Engineer: What is the target?

Analyst: A ubiquitin-like domain-containing protein from Blepharisma stoltei, possibly just one domain of it. The binding site covers a helix and nearby loops.

Engineer: Here is the target sequence: MRITIEPERTLGIEAISVDPNYDDTIENVMCLISLKITTVSSSELELIYNGRLLPLSTTLDKQNIREGHTLQLKRRRTSCCTLL

The starting binder is an antibody Fv: VH: EVQLQESGPSLVKPSQTLSLTCSVTGDSVTSNTWSWIRKFPGNKLEYMGYIYYDGAIYYHPSLKSRISITRDTSKNQYYLQLNSVTTEDTATYYCARNILDYWGQGTSVTVSS VL: DIVLTQSPATLSVTPGDSVSLSCRASQSVNVFLHWYQQKSHESPRLLIKYVDILQSGIPSRFSGSGSGTDFTLSINSVETEDFGMYFCQQQRGKPRTFGGGTKLEIK

Folding the sequences together gives this model.
């Protein structure tokens, strides 16, 4: 299925599309994204759908994500900051 | 350079707990996914489980009742614990990163009386 | 479990030969198929990631191809250092699984 990845404006990246299967994990979706976006590490990013953070271990079908849906890509909020 | 190094006993008695440590340098255990893999006699590889960078864990269903994977971010290490071992757990154990782009050198573990 | 079937189990060749190693998945793994080499007394090393992407530091005589369920590792002009075990691995299904391996040996 095809889904759109819409990055937040601060990432400075154009929207992309990826073609996961309905039962792929969010980790696998992040891997597909990282094949197209090489300027930022996937460990610095997170995916949001309907205002919800998507854990890496869940799957697209469990989150009711379907063909043509859009996921938001944002910079990950870490609990450990080296600089403020 | 990312490096991984397994450490632990080479001989464990049946019914005991196997405990292994993976020491990581050149990367953080809070980045990437960190895995335990074992190779049985006869060249069969098994993906035992892994810990995601967000702390979520996956265990192979056949090991789920006996396996524990944990990490210590201050030591930059992650761990395998396998309870109630039998001779069928005799294998070479590897730690590895992400898509297994870096592997430890492996540690041979024999389960025997 | 997604079963990966590698064939042949053993492949005997002379250095300079070109070879193809097969990995077939019991169900689609999309692009989440990787190839590893393991020589005697060494840890496995990643050769090809995501079907056809050559890992940094791997000689260009290695290449990957395929899609979905049928995948091939190709070695153009085998060198003596290439003999050993070759494994495919999928990371789409749970549990993640390895193929049974192909032994590449000198004829």
């Amino acid at each position: 299925m095809r889904i759109t990845i819409e990055p937040e404006r601060t990432l400075g990246i154009e929207a992309i599309s990826v073609d996961p299967n309905y039962d792929d994990t969010i980790e696998n979706v992040m891997c597909l994204i990282s094949l197209k976006i090489t300027t930022v590490s996937s460990s610095e990013l997170e995916l949001i759908y309907n205002g919800r953070l998507l854990p890496l271990s869940t799957t697209l079908d469990k989150q009711n994500i379907r063909e043509g849906h859009t996921l938001q890509l944002k910079r990950r909020r870490t609990s450990c900051c080296t600089l403020l | 350079e990312v490096q991984l190094q397994e450490s632990g006993p080479s001989l464990v008695k049946p019914s005991q707990t196997l405990s292994l440590t993976c020491s990581v340098t050149g990367d953080s255990v809070t980045s990437n996914t960190w895995s335990w893999i074992r190779k049985f006699p006869g060249n069969k590889l098994e993906y035992m489980g892994y810990i995601y960078y967000d702390g979520a864990i996956y265990y192979h269903p056949s090991l789920k009742s006996r396996i524990s994977i944990t990490r210590d971010t201050s030591k930059n290490q992650y761990y395998l614990q396998l309870n109630s071992v039998t001779t069928e757990d005799t294998a070479t154990y590897y730690c590895a990163r992400n898509i297994l782009d870096y592997w430890g050198q492996g540690t041979s573990v024999t389960v025997s009386s | 479990d997604i079963v990966l079937t590698q064939s042949p189990a053993t492949l005997s060749v002379t250095p300079g030969d070109s070879v193809s190693l097969s990995c077939r998945a019991s169900q689609s793994v999309n692009v989440f198929l990787h190839w590893y080499q393991q020589k005697s007394h060494e840890s496995p090393r990643l050769l090809i990631k995501y079907v056809d992407i050559l890992q940094s530091g791997i000689p260009s005589r290695f290449s990957g191809s395929g899609s979905g369920t049928d995948f091939t590792l190709s070695i153009n002009s085998v060198e003596t250092e290439d003999f050993g075990m070759y494994f495919c691995q999928q990371q789409r299904g749970k549990p993640r699984t390895f193929g049974g391996g192909t032994k590449l040996e000198i004829k």

How should I read the positions and results?

Analyst: Numbering is sequential along each chain. HC and LC mark the binder's heavy and light chains, and unmarked residues are the target's. All structures and binding changes are computed, not measured. Each mutant is built on and compared with the reference, the best design so far.

Engineer: Does LC R92Y reduce affinity for the target?

Analyst: Yes, predicted affinity falls sharply. LC Arg92, in CDR-L3, lies against Asn21 and Asp24 and forms salt bridges with Asp23 and Asp24. The mutant has no reliable pose. Tyrosine brings no positive charge to this acidic patch, which probably explains the loss.

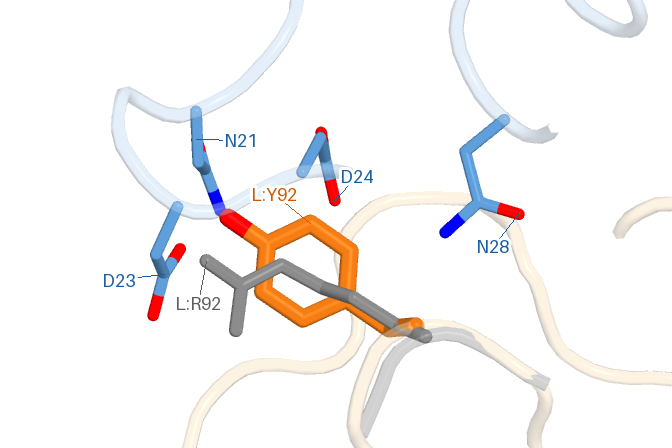
LC R92Y laid onto the earlier pose near Asn21, Asp23 and Asp24, with the old side chain gray, the new one orange and target residues blue. These views use one predicted model apiece and draw its polar contacts as dashes; some don't hold up in repeat predictions, and the text doesn't count them.

Engineer: How is binding affected by HC T33Y with LC N30T?

Analyst: Negatively, in the prediction. HC Thr33, in CDR-H1, hydrogen-bonds to Glu27, while LC Asn30, in CDR-L1, only grazes Asp19. The mutant cannot be placed with confidence. Tyrosine may be too bulky beside Glu27, but either change could be responsible.

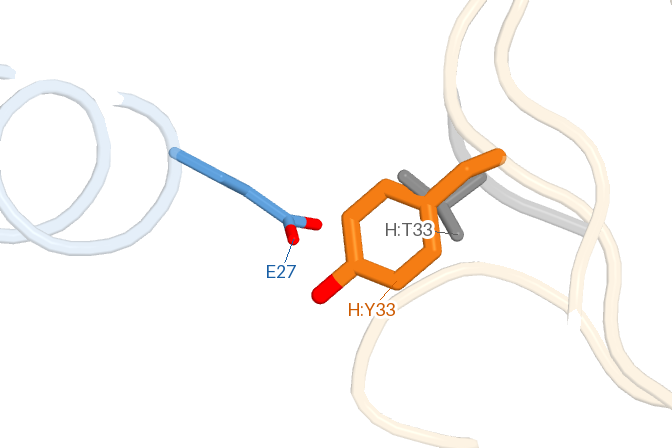
HC T33Y laid onto the earlier pose beside Glu27.

Engineer: Does HC D54N bind better or worse than the reference?

Analyst: Far worse, by prediction. HC Asp54, in CDR-H2, merely brushes Leu56, yet asparagine leaves the pose uncertain. That faint contact doesn't explain it. The side chains are similar in size, so the negative charge may matter.

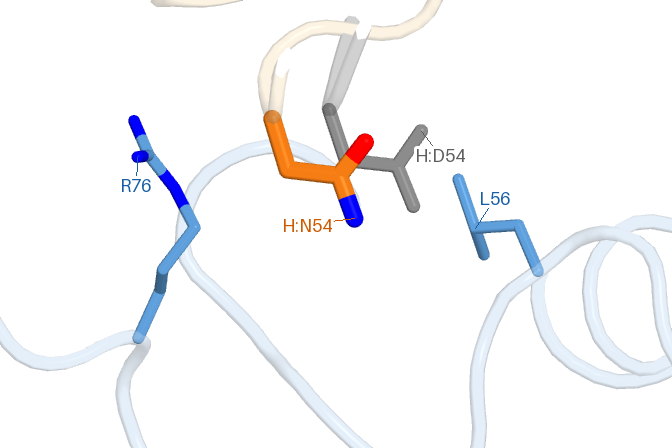
HC D54N with Leu56 and Arg76.

Engineer: Rate HC Y52H: helps, hurts or neutral?

Analyst: It is predicted to hurt. HC Tyr52, in CDR-H2, hydrogen-bonds to Glu27 and rests against Glu27, Leu56 and Ser57. Histidine yields no dependable pose. Its smaller ring probably cannot supply the same reach and packing.

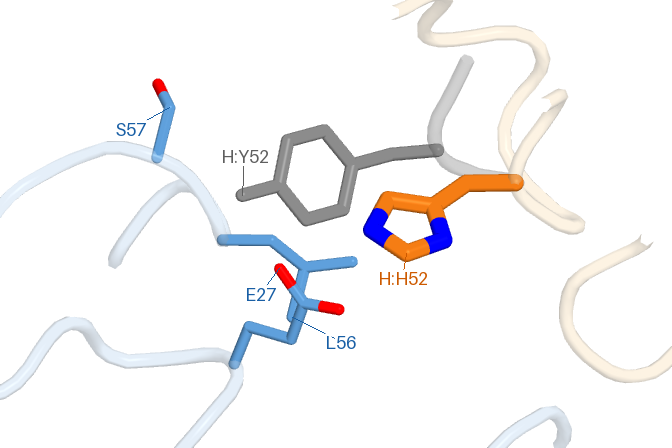
HC Y52H with Glu27, Leu56 and Ser57.

Engineer: Does HC D54E make the association less stable?

Analyst: No, the modelled association becomes far more stable. Where aspartate hardly reached Leu56, HC Glu54 packs against Pro55 and Leu56 and hydrogen-bonds to Ser57 and to the backbone of Leu56 and Ser57. One extra methylene apparently brings the carboxylate within reach of this loop. LC Arg92 loses its packing on Asn21, but the mutant becomes the reference.

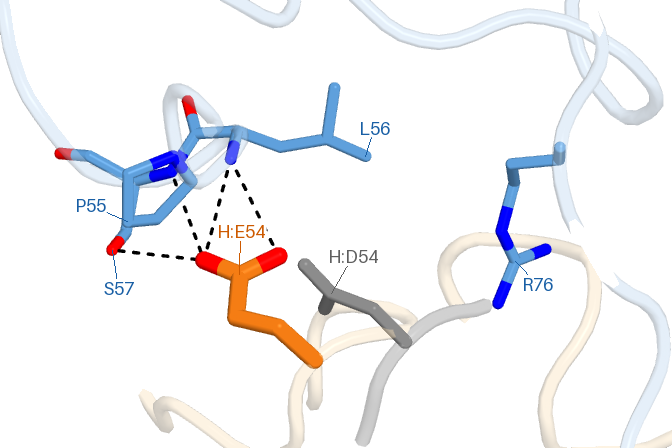
HC D54E with Pro55, Leu56, Ser57 and Arg76.

Engineer: Does HC E54F with HC A56L lower affinity?

Analyst: Yes, a large drop is predicted, and the pose is unreliable. Phenylalanine cannot make the hydrogen bonds of HC Glu54, a likely cause. Leucine also adds bulk in CDR-H2 where HC Ala56 just grazed Ser57, so the blame can't be assigned to one change.

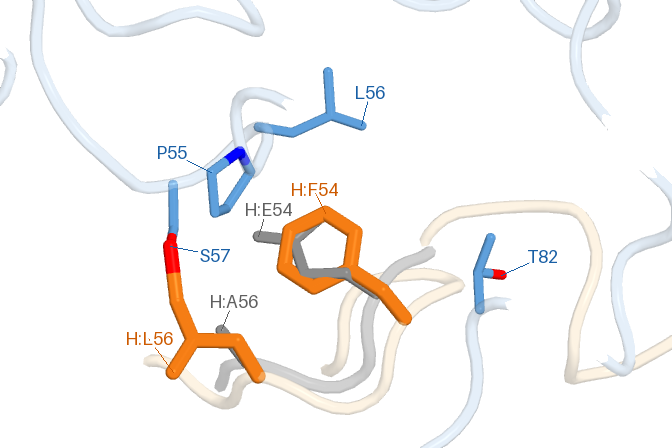
HC E54F and HC A56L with Pro55, Leu56 and Ser57.

Engineer: What does LC F32L do to binding?

Analyst: It weakens predicted binding. LC Phe32, in CDR-L1, lies on the helix at Asn28 and Leu32, and leucine keeps only the Asn28 contact. LC Gln91 also loses its backbone and side-chain hydrogen bonds to Asn28, though LC Arg92 regains Asn21. The ring seems both to cover the helix and to support neighbouring contacts.

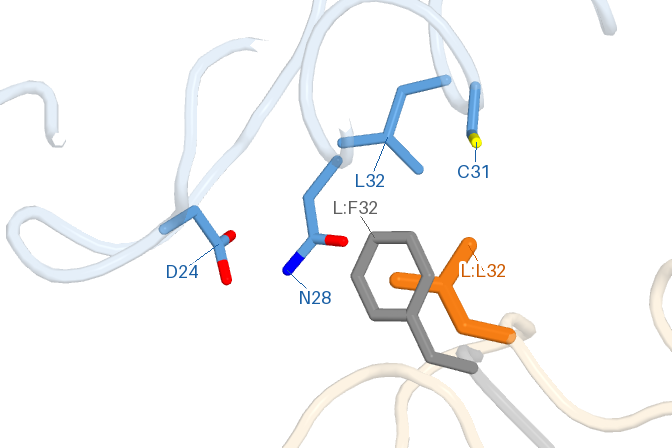
LC F32L with Asn28, Cys31 and Leu32.

Engineer: Is LC N30Q a better or worse binder than the reference?

Analyst: Worse, as computed. LC Asn30 lightly touches Asn21 in this reference, and the longer glutamine skims Asp19 and Asp24 instead. Such marginal contacts don't account for the drop.

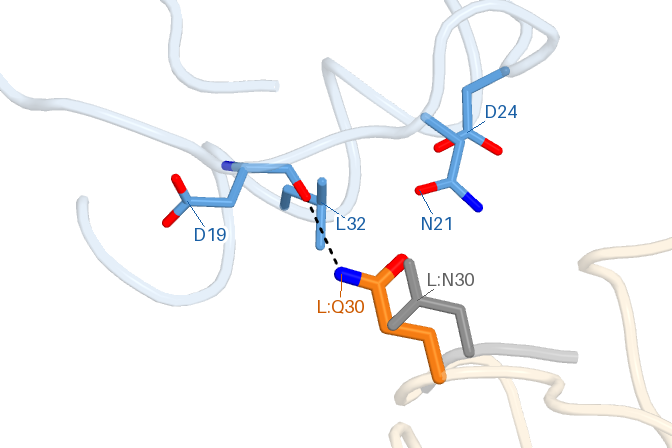
LC N30Q with Asp19, Asn21 and Asp24.

Engineer: Do HC N32S and HC T33V together help, hurt or make no difference?

Analyst: They hurt predicted binding. HC Ser32 gives up the faint contact that asparagine had with Ser43. HC Val33 resembles threonine in shape but has no hydroxyl, so the hydrogen bond to Glu27 gives way to light contact with Glu27 and Leu56. LC Arg92 also stops packing on Asp24. The missing hydroxyl is a plausible cause, though it isn't isolated.

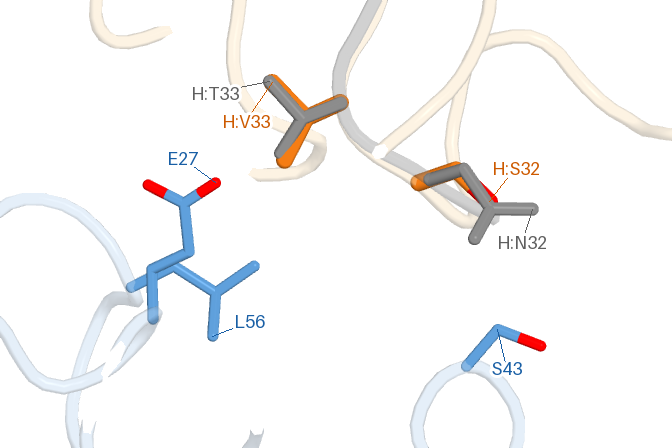
HC T33V and HC N32S with Glu27, Ser43 and Leu56.

Engineer: Does LC Y50F destabilize the complex?

Analyst: No, it is predicted to be more stable, and this becomes the reference. Both rings at this CDR-L2 position sit against Cys31 and Leu35, so the contacts alone show no reason. That patch is hydrophobic and may favor a ring with no hydroxyl to strip of water.

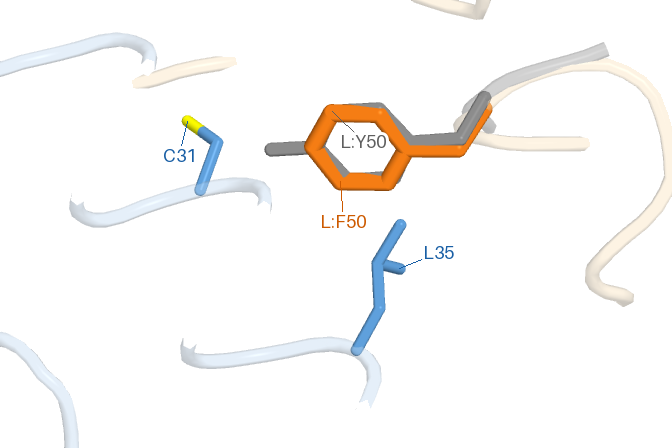
LC Y50F with Cys31 and Leu35.

Engineer: Does HC Y52F with LC V31A reduce affinity?

Analyst: Yes, predicted affinity drops. HC Phe52 keeps the packing but loses the hydrogen bond to Glu27. LC Ala31, in CDR-L1, loses valine's light touch on Leu32 and Leu35. HC Thr33, whose bond to Glu27 comes and goes between models, makes it here, and HC Tyr53 bonds to the Leu45 backbone. These gains apparently don't compensate, and either change may contribute.

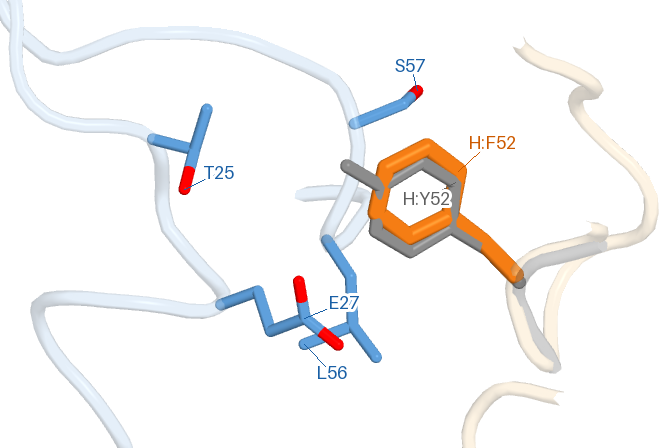
HC Y52F with Glu27, Leu56 and Ser57.

Engineer: How does binding respond to HC Y53F with LC F50L?

Analyst: Hardly at all in the prediction, so the reference stays. HC Phe53, in CDR-H2, lies against Leu56 and Arg76 as tyrosine did, and LC Leu50 still covers Cys31 and Leu35. LC Phe32 picks up Cys31, and LC Ile53 picks up Leu35. Both positions seem mainly to supply packing, although opposing effects could cancel.

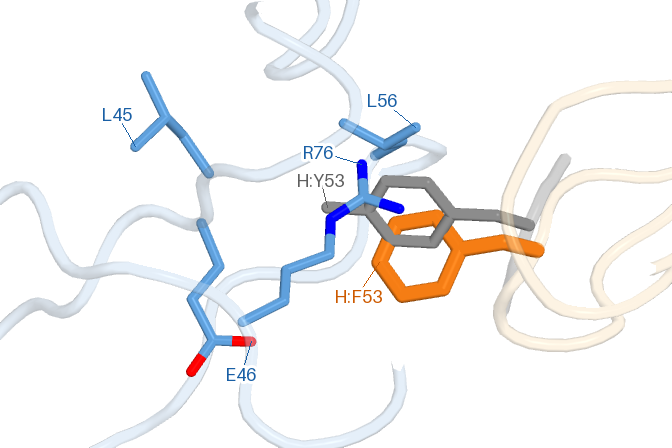
HC Y53F with Leu56 and Arg76.

Engineer: Would HC S31Y bind better or worse than the reference?

Analyst: Neither; predicted binding is about the same, and the change isn't kept. HC Ser31, in CDR-H1, uses its backbone to hydrogen-bond to Arg76, whereas tyrosine packs against that residue. It looks like an even trade.

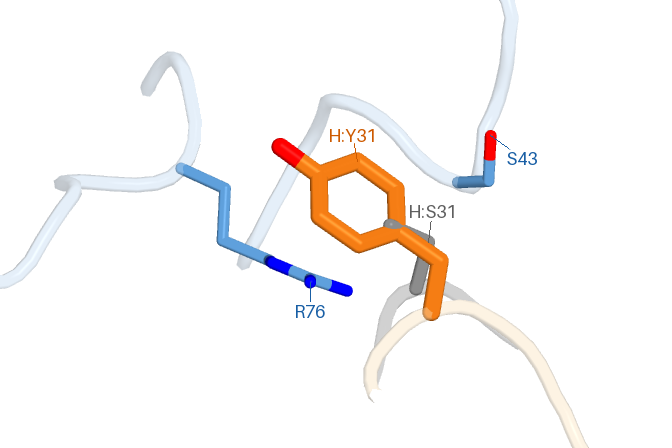
HC S31Y with Ser43 and Arg76.

Engineer: How do you rate LC V31P with LC K94S?

Analyst: The pair is predicted to help and becomes the reference. LC Pro31 packs on Leu32, which valine only brushed, and LC Phe32 gains Cys31. In CDR-L3, LC Lys94 grazed Thr25, and serine makes no lasting contact. LC Arg92 loses its salt bridge to Asp23. Proline may settle CDR-L1 against the helix, but neither change can be credited alone.

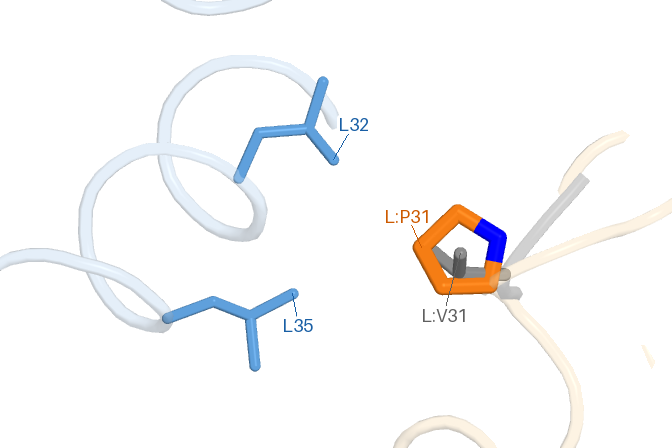
LC V31P with Leu32 and Leu35.

Engineer: Do HC Y52F and LC F50W make the association less stable?

Analyst: Yes, modelled stability falls. HC Phe52 again packs without hydrogen-bonding to Glu27, and HC Thr33 again picks up that bond. LC Trp50 still covers Cys31 and Leu35, but LC Phe32 loses Cys31, perhaps displaced by the larger ring. Both mutants with HC Y52F fare worse, which suggests the hydroxyl matters, though each carries a second change.

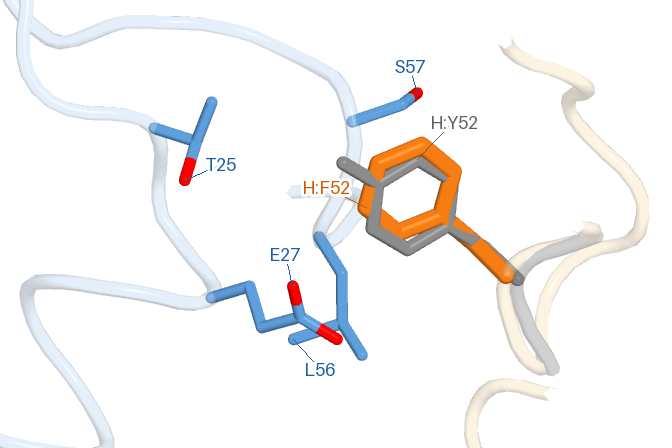
HC Y52F with Glu27, Leu56 and Ser57.

Engineer: Which design is best overall?

Analyst: The one carrying HC D54E with LC Y50F, V31P and K94S. It is predicted to bind far better than the start, with a confidently modelled interface. Its sequence is: VH: EVQLQESGPSLVKPSQTLSLTCSVTGDSVTSNTWSWIRKFPGNKLEYMGYIYYEGAIYYHPSLKSRISITRDTSKNQYYLQLNSVTTEDTATYYCARNILDYWGQGTSVTVSS VL: DIVLTQSPATLSVTPGDSVSLSCRASQSVNPFLHWYQQKSHESPRLLIKFVDILQSGIPSRFSGSGSGTDFTLSINSVETEDFGMYFCQQQRGSPRTFGGGTKLEIK

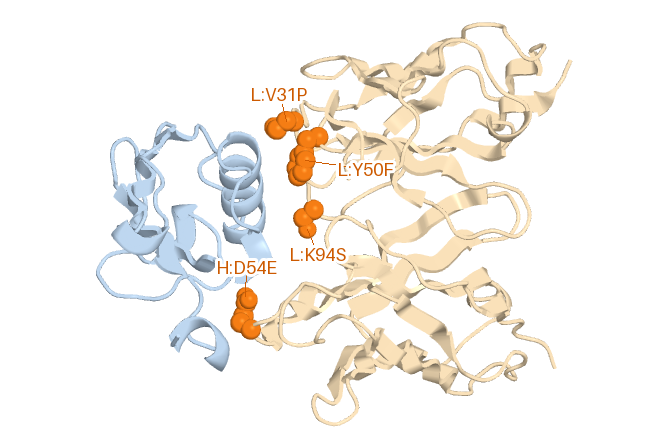
The whole final complex, with the target pale blue, the binder pale orange and side chains that differ from the start as orange spheres.

Engineer: So what does this target want from a binder?

Analyst: The predictions favor glutamate at HC 54, long enough to hydrogen-bond to the loop at Leu56 and Ser57. They favor tyrosine at HC 52, which packs on that loop and bonds to Glu27. Positive charge suits the acidic residues: LC Arg92 pairs with Asp24, and LC Arg96, never varied, pairs with Glu27.

Along the helix they favor nonpolar packing, with phenylalanine at LC 32 and LC 50 and proline at LC 31, the last seen only alongside LC Ser94. LC Gln91 adds hydrogen bonds to Asn28. Near Arg76, HC 31 and HC 53 appear more tolerant.

They disfavor neutral replacements at HC 54 or LC 92, smaller side chains at HC 52 or LC 32, and glutamine at LC 30. On weaker evidence from paired changes, they also disfavor replacing HC Thr33 or putting tryptophan at LC 50.